# Substitutions in a minibinder against quercetin 2,3-dioxygenase

The target is quercetin 2,3-dioxygenase from Gammaproteobacteria.

Target sequence: MAIQPIIKRAQEGKWLNVLGMQLQFLCTSDDTQGRYSSMLNTVPKGCGAPPHQHPWDEAFYVLKGEVEFQVGDEVYLLKPGDYILSPADTTHAFTGLSDEEGLMIAFESPGHSHRFFKEINDTVTQLPNDLVKMPAIGQRHKVTFVSQQDKR

Starting binder: MSRKERLIERLERRLEDIIEKRGLSAKELIEELAKEFSDDDFSSEELYVIIYFIVTRYWIRNRDRFERR

Backbone model:
Amino acid sequence: MAIQPIIKRAQEGKWLNVLGMQLQFLCTSDDTQGRYSSMLNTVPKGCGAPPHQHPWDEAFYVLKGEVEFQVGDEVYLLKPGDYILSPADTTHAFTGLSDEEGLMIAFESPGHSHRFFKEINDTVTQLPNDLVKMPAIGQRHKVTFVSQQDKR
Amino acid sequence: MSRKERLIERLERRLEDIIEKRGLSAKELIEELAKEFSDDDFSSEELYVIIYFIVTRYWIRNRDRFERR
């Protein structure tokens, strides 16, 4: 059986709303038997992901705007054309810094996150009030949000 | 709704007070608020996610007023 390419055309994808950002999966675990996934991730100024970790690699490539990353104990400013890999089980966070809305493509291996983001889209809809739900959602999807005591 | 909303309102008011009157970094603000707001009905993780979100949004939107040294 020949493996067929996957083509995602502009304007055809569904966008998930996550913590003030929009995410569109280009390739999910269903496409790759869990080995890989990728997504587009908008990063408005002041929006981002709080410190968290998970047992898969996650990499980011910045297409527009400027995004500040924390990976482990270090902070990095990423601009268009820059790439960062957050290895599995490494605490990471990011925040959009520029007035121009950030845009990144993210890559995950193994690709396990699409149901995590779908649950956030469906249930974390009133910010900041629904943020209390995030740690429990994370635990269902192998994503650990870092408290002060768990910070490395 | 009411209990959760009251906690968040208290956090937001406290942040506005501290951020205007002290020269703390975003990291220091998060740490200060995390120490001050202990867990009543919420876990450490729940509080930390809320605090991080509130501080980073306010800090980024107001960076010119709260420069780091």
């Amino acid at each position: 059986m020949a493996i067929q390419p996957i083509i995602k055309r502009a304007q055809e994808g569904k966008w998930l709303n996550v913590l003030g950002m929009q995410l569109q999966f280009l390739c999910t675990s269903d496409d790759t038997q869990g080995r890989y996934s990728s997504m587009l991730n908008t990063v408005p100024k002041g929006c981002g992901a709080p410190p968290h970790q998970h047992p898969w690699d996650e990499a980011f490539y910045v297409l527009k705007g400027e995004v500040e990353f924390q990976v482990g104990d270090e902070v990095y400013l990423l601009k268009p054309g820059d790439y960062i890999l957050s290895p599995a089980d490494t605490t990471h966070a990011f925040t959009g810094l520029s007035d121009e809305e950030g845009l990144m493509i993210a890559f995950e291996s193994p690709g396990h996150s699409h149901r995590f983001f779908k649950e956030i889209n469906d249930t974390v809809t009133q910010l900041p009030n629904d943020l209390v739900k995030m740690p429990a959602i994370g635990q269902r999807h192998k994503v650990t949000f870092v408290s002060q005591q768990d910070k490395r | 709704m009411s209990r959760k909303e009251r906690l968040i309102e208290r956090l937001e008011r406290r942040l506005e007070d501290i951020i205007e009157k002290r020269g703390l970094s975003a990291k220091e603000l998060i740490e200060e608020l995390a120490k001050e707001f202990s867990d009543d009905d919420f876990s450490s993780e729940e509080l930390y996610v809320i605090i991080y979100f509130i501080v980073t949004r306010y800090w980024i939107r107001n960076r010119d007023r709260f420069e780091r040294r």

All structures and effects on binding described here are computed predictions, not measurements.

## 1. I8L/A34T

Binder I8, in helix 1, rests against target loop residues P128 and N129, while A34 in helix 2 grazes target Q148. Predicted binding after I8L/A34T is far worse than that of the starting sequence, which remains the working design. L8 keeps only N129, and binder V49 and F53 slip off target L131 and P128, respectively. The shape of isoleucine may help seat the binder, though A34T could share the blame.

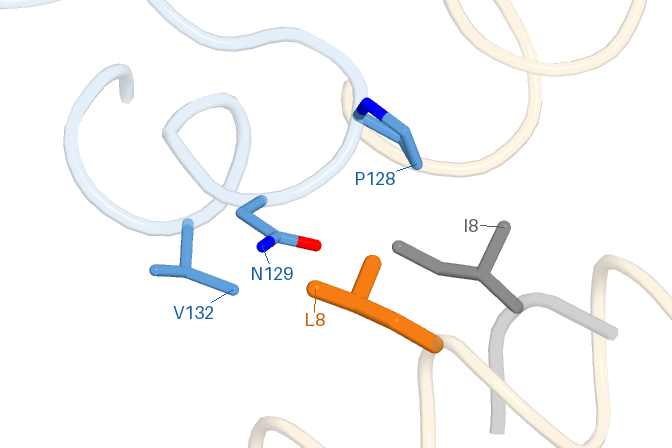
I8L near target P128, N129 and V132, with the old side chain gray, the new one orange and target residues blue. These views use one predicted model apiece and draw its polar contacts as dashes; some don't hold up in repeat predictions, and the text doesn't count them.

## 2. K4V

Binder K4, in helix 1, lies against target N129 and V132 and forms a salt bridge with D130. After K4V, the model shows a gain in affinity, and this becomes the working design. V4 touches only N129, but binder S2 and E5 now reach that residue too. A compact side chain probably lets the helix settle against the loop, outweighing the lost salt bridge.

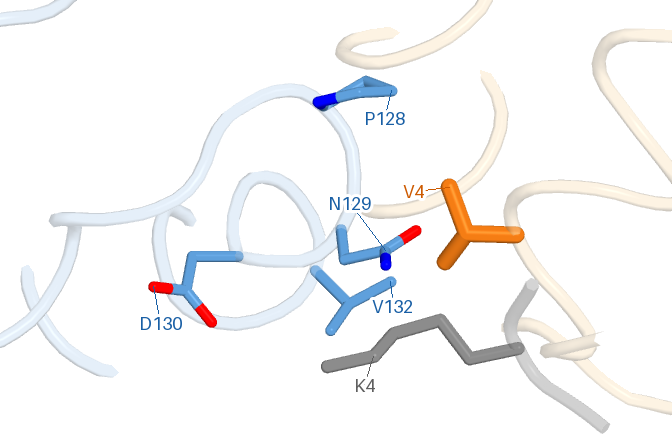
K4V beside target N129, D130 and V132.

## 3. S2L/E45R

Binder S2 hydrogen-bonds to target N129, and E45 in helix 3 contacts target P135 and S147. S2L/E45R is predicted to be roughly neutral for binding and is not kept. L2 lets go of the target, while R45 retains P135 and hydrogen-bonds to the backbone of target F145. The two effects may cancel.

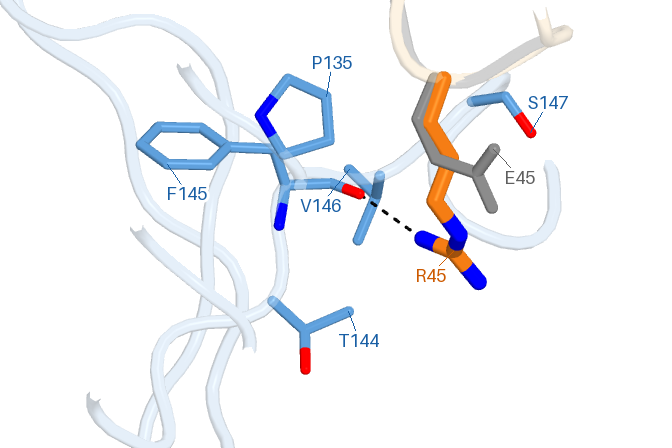
E45R with target P135, F145 and S147.

## 4. E46A/F53Y

In binder helix 3, E46 lies on target V132 and P135, and F53 on target L127 and L131. The prediction for E46A/F53Y is a gain of affinity, and both are carried forward. A46 keeps P135, Y53 adds P128, and binder V49 reaches target P50. Removing a carboxylate from a nonpolar surface plausibly helps, as might the ring's wider contact, but neither is tested alone.

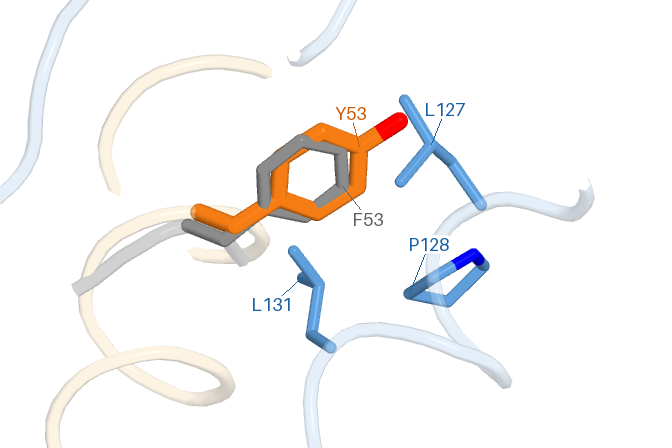
F53Y against target L127, P128 and L131.

## 5. A46Q/Y48F

Binder A46 touches target P135, and Y48, also in helix 3, touches target P51 and S147. This variant may well bind less tightly than the working design, by prediction, and is dropped. Q46 hydrogen-bonds to the V132 backbone and F48 adds target V146, yet binder V49 loses P50. A longer residue at 46 may shift the helix, or the tyrosine hydroxyl may matter.

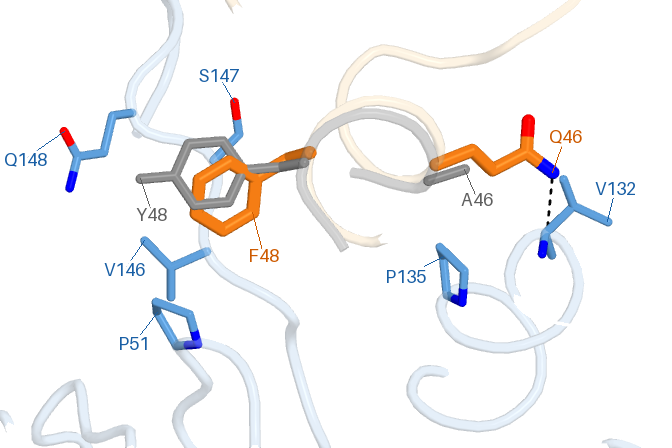
A46Q/Y48F near target P51, V132, P135 and S147.

## 6. A34M/I60V

Binder A34 has no lasting target contact, while I60, late in helix 3, covers target K45, G46, T95 and L97. Modelled binding after A34M/I60V is on par with that of the working design, which stays. M34 merely brushes target S147, and V60 keeps everything but T95. A smaller branched hydrophobe seems adequate here.

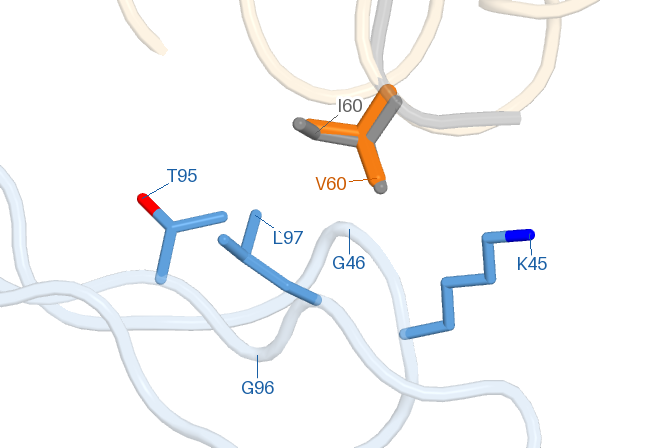
I60V beside target K45, G46, T95 and L97.

## 7. A46F/I60E

Binder A46 sits on target P135, and I60 on the patch around target K45 and L97. After A46F/I60E, the binder is expected to lose affinity, so neither is kept. F46 moves onto target L131 and V132, and binder F42 loses its contact with V132. E60 gives up T95 and L97 without forming a salt bridge to K45. Crowding at 46 and lost hydrophobic cover at 60 are both plausible causes.

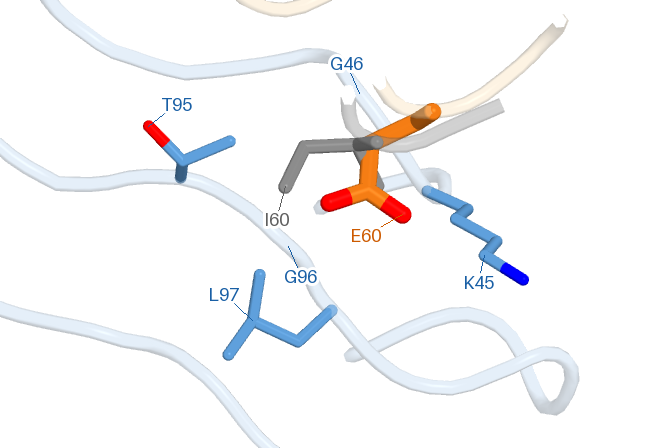
I60E beside target K45, G46, T95 and L97.

## 8. I50L/F66I/E67R/R68F

Binder I50, in helix 3, contacts target L131 and V132, whereas tail residues F66, E67 and R68 have no stable hold on the target. Together the substitutions are predicted to benefit binding, and all enter the working design. L50 now spans P128 and L131. I66 and R67 stay free, but F68 lies across target E68, T95 and L97, and binder R63 and R69 form salt bridges with target D99 and E68, respectively. Anchoring the tail is an attractive explanation, though the leucine may contribute.

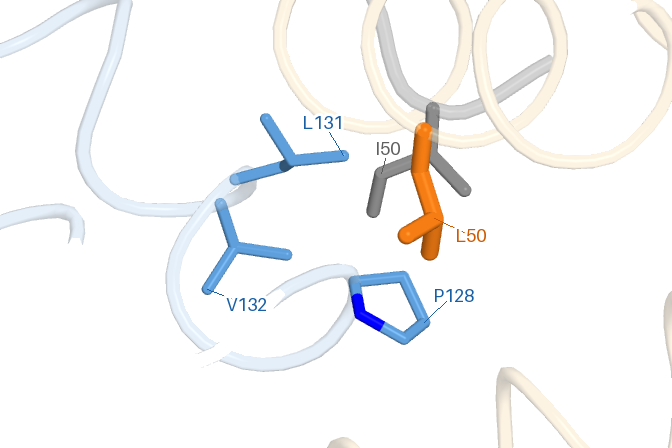
I50L against target P128, L131 and V132.

## 9. I8V/Y52R

Binder I8 contacts target P128 and N129. Y52, in helix 3, rests on target A49 and P50 and hydrogen-bonds to T95 and the F94 backbone. The prediction for I8V/Y52R is a loss of affinity, and the pair is set aside. R52 preserves those hydrogen bonds and adds one to the A49 backbone. V8, however, only skims P128, and binder E5 loses its hydrogen bond to N129, suggesting a looser helix 1.

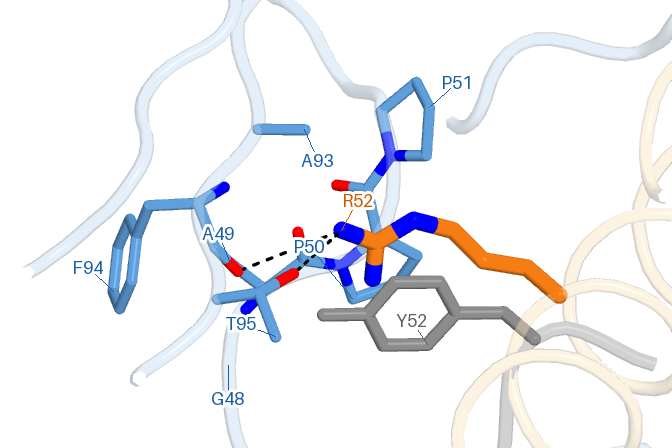
Y52R among target A49, P50, F94 and T95.

## 10. I19V/Y52R

Binder I19, in helix 1, makes no steady target contact, and Y52 again starts against target A49, P50, F94 and T95. The model suggests this variant may well bind more tightly, and it becomes the working design. R52 donates hydrogen bonds to T95 and the A49 and F94 backbones, a natural role for guanidinium, and binder K27 pairs with target E68. Since V19 stays off the target, I8V looks like the liability in variant 9, although an indirect benefit from I19V remains possible.

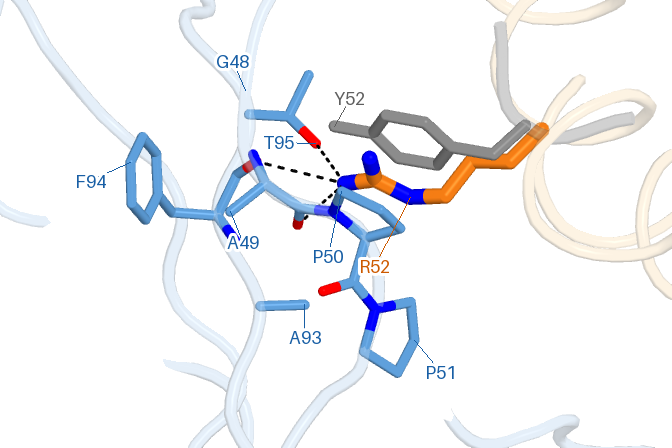
Y52R with target A49, P50, F94 and T95.

## 11. E45K/F68V

Binder E45 lies along target P135, F145 and V146, and binder F68 covers target T95 and L97. Computed binding after E45K/F68V is worse than that of the working design, which stands. K45 in the binder loses V146, and V68 detaches. Because a positive charge at 45 appears tolerable in variant 3, losing the aromatic anchor is the likelier cause.

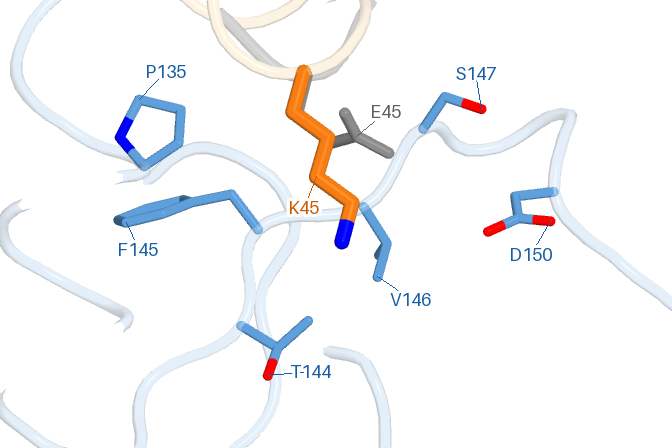
E45K near target P135, F145 and V146.

## 12. V4I/K35E/V49L/I60E

Binder V4 touches target N129 and V132, and K35 in helix 2 grazes Q149. Binder V49 nestles among target P50, L131, M134 and F145, while I60 contacts target K45 and G46. After these substitutions, the model shows a loss in affinity, and none is kept. I4 holds the same contacts, E35 has none, L49 trades L131 for P135, and E60 scarcely reaches K45. Poorer fit at 49 or 60 could explain it.

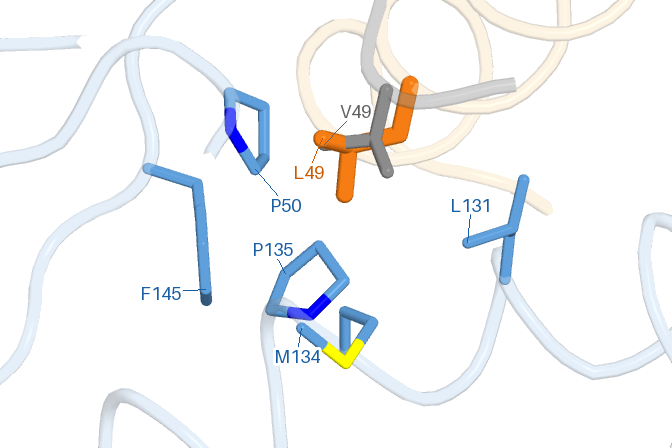
V49L among target P50, L131, M134, P135 and F145.

## 13. E31Q/L50H/I54M/R57E

Binder E31, in helix 2, brushes target Q148 and Q149. In helix 3, L50 contacts target P128 and L131, I54 skims P128, and R57 hydrogen-bonds to the target K45 backbone. The combination is predicted to be severely detrimental to binding and is discarded. No reliable bound arrangement emerges, so new contacts cannot be read. A polar histidine on a hydrophobic patch and the loss of arginine's hydrogen-bond donor are reasonable suspects.

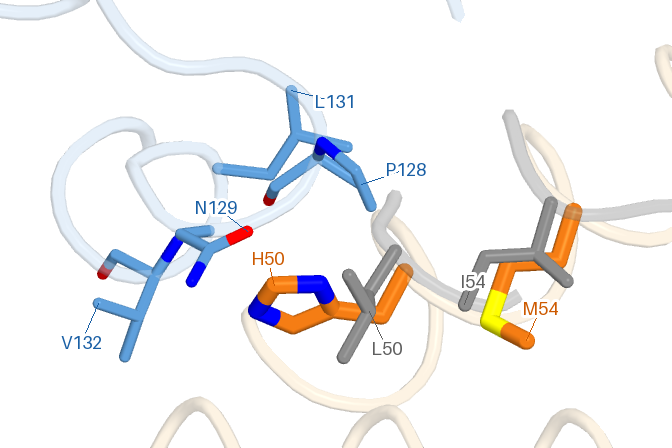
L50H/I54M near target P128, L131 and V132.

## 14. V4R/E31T

Binder V4 sits on target N129 and V132, and E31 lightly touches target Q148 and Q149. The prediction for V4R/E31T is a loss of affinity, leaving the working design unchanged. T31 makes no lasting contact. R4 forms a salt bridge with D130 and hydrogen-bonds to the N129 backbone, but approaches positively charged target K133, and binder E5 loses N129. As with the original lysine, a long cation seems to suit this spot less well than valine.

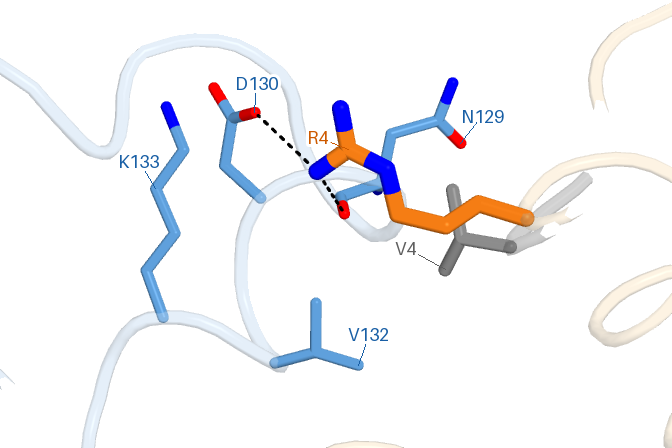
V4R beside target N129, D130, V132 and K133.

## 15. Y48W/I60L

Binder Y48 contacts target P51, S147 and Q148, and I60 contacts target K45 and G46. By prediction, this variant may well bind far less tightly than the working design, and it is dropped. W48 loses P51, L60 exchanges G46 for L97, and the salt bridge from binder K27 to target E68 disappears. Altered shapes at two separate points may unsettle helix 3.

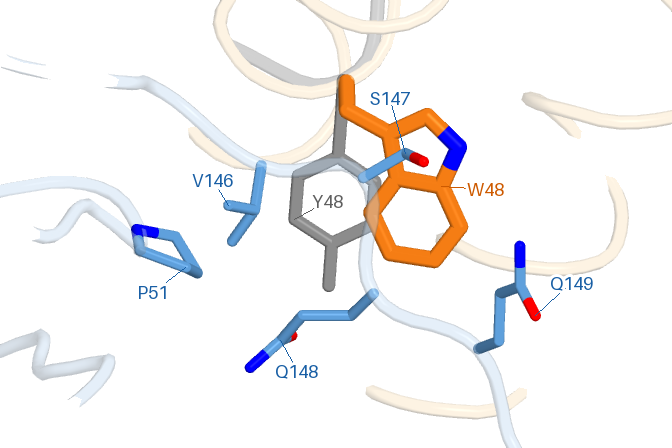
Y48W near target P51, S147 and Q148.

## 16. F37N

Binder F37, in the loop after helix 2, has no persistent target contact. Predicted binding after F37N is worse than that of the working design, which is retained. N37 also stays off the target, yet binder K27, E45 and W59 lose contacts. Nothing local explains this, though the phenylalanine may support the binder's own fold.

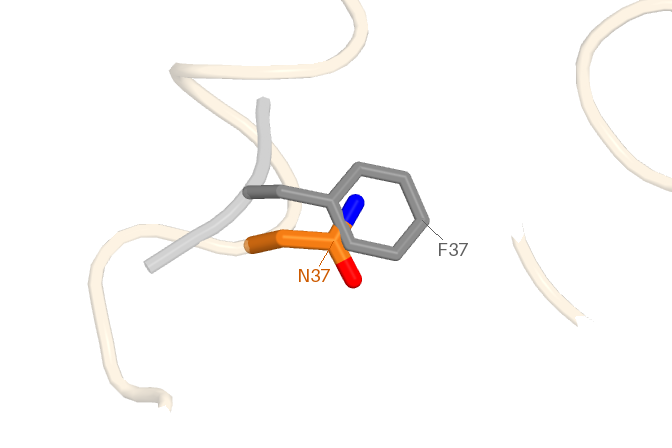
F37N, with no target residue close enough to draw.

## 17. Y48W

Binder Y48 bridges target P51 and the S147–Q148 segment. After Y48W alone, the model shows a loss in affinity, and tyrosine stays. W48 again loses P51, and binder R52 loses its hydrogen bond to the target F94 backbone, so the indole probably fits poorly. The drop is smaller than in variant 15, implying that I60L adds its own cost there.

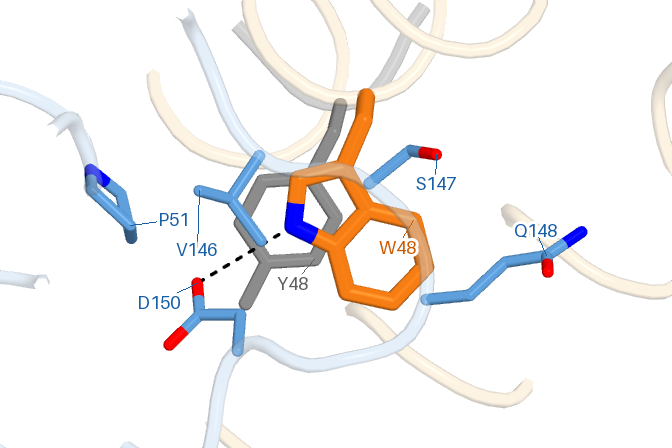
Y48W beside target P51, V146, S147 and Q148.

## The final design

The best design is variant 10, carrying K4V/I19V/E46A/I50L/Y52R/F53Y/F66I/E67R/R68F. It is predicted to bind far better than the start, with a confidently modelled interface.

Final binder: MSRVERLIERLERRLEDIVEKRGLSAKELIEELAKEFSDDDFSSEALYVLIRYIVTRYWIRNRDRIRFR

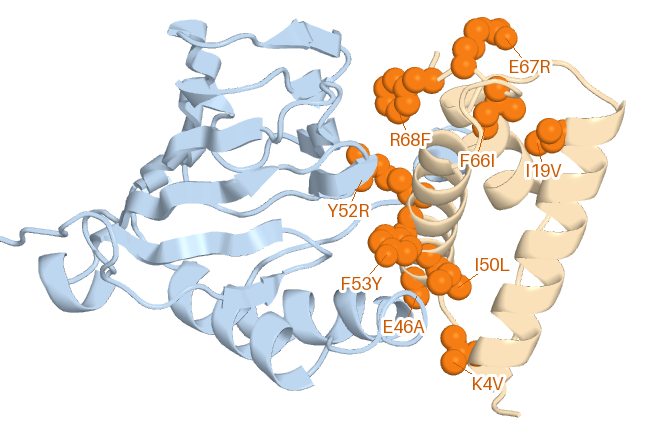
The final complex, with the target pale blue, the binder pale orange and side chains that differ from the start as orange spheres.

## What this target wants

The predictions favor a binder whose helix 3 lays nonpolar surface across target P128, L131, V132, M134 and P135, using a small A46, aliphatic V49 and L50, and aromatic Y53. On the adjoining surface, they favor tyrosine at binder position 48 against target P51, hydrogen-bond donors at 52 and 57 facing target backbone, and isoleucine or valine at 60.

At the edges, binder V4 and I8 suit the target's P128–N129 loop, and an aromatic residue at binder position 68 covers target T95 and L97, with nearby arginines reaching target D99 and E68. Most of these preferences are inferred from combined substitutions; only K4V, F37N and Y48W are tested alone.

The predictions argue against long cations at binder position 4, leucine or valine at 8, bulk at 46, tryptophan at 48, glutamate or leucine at 60, and asparagine in place of F37. An added salt bridge or hydrogen bond does not by itself improve predicted binding, and a close nonpolar fit often seems to matter more.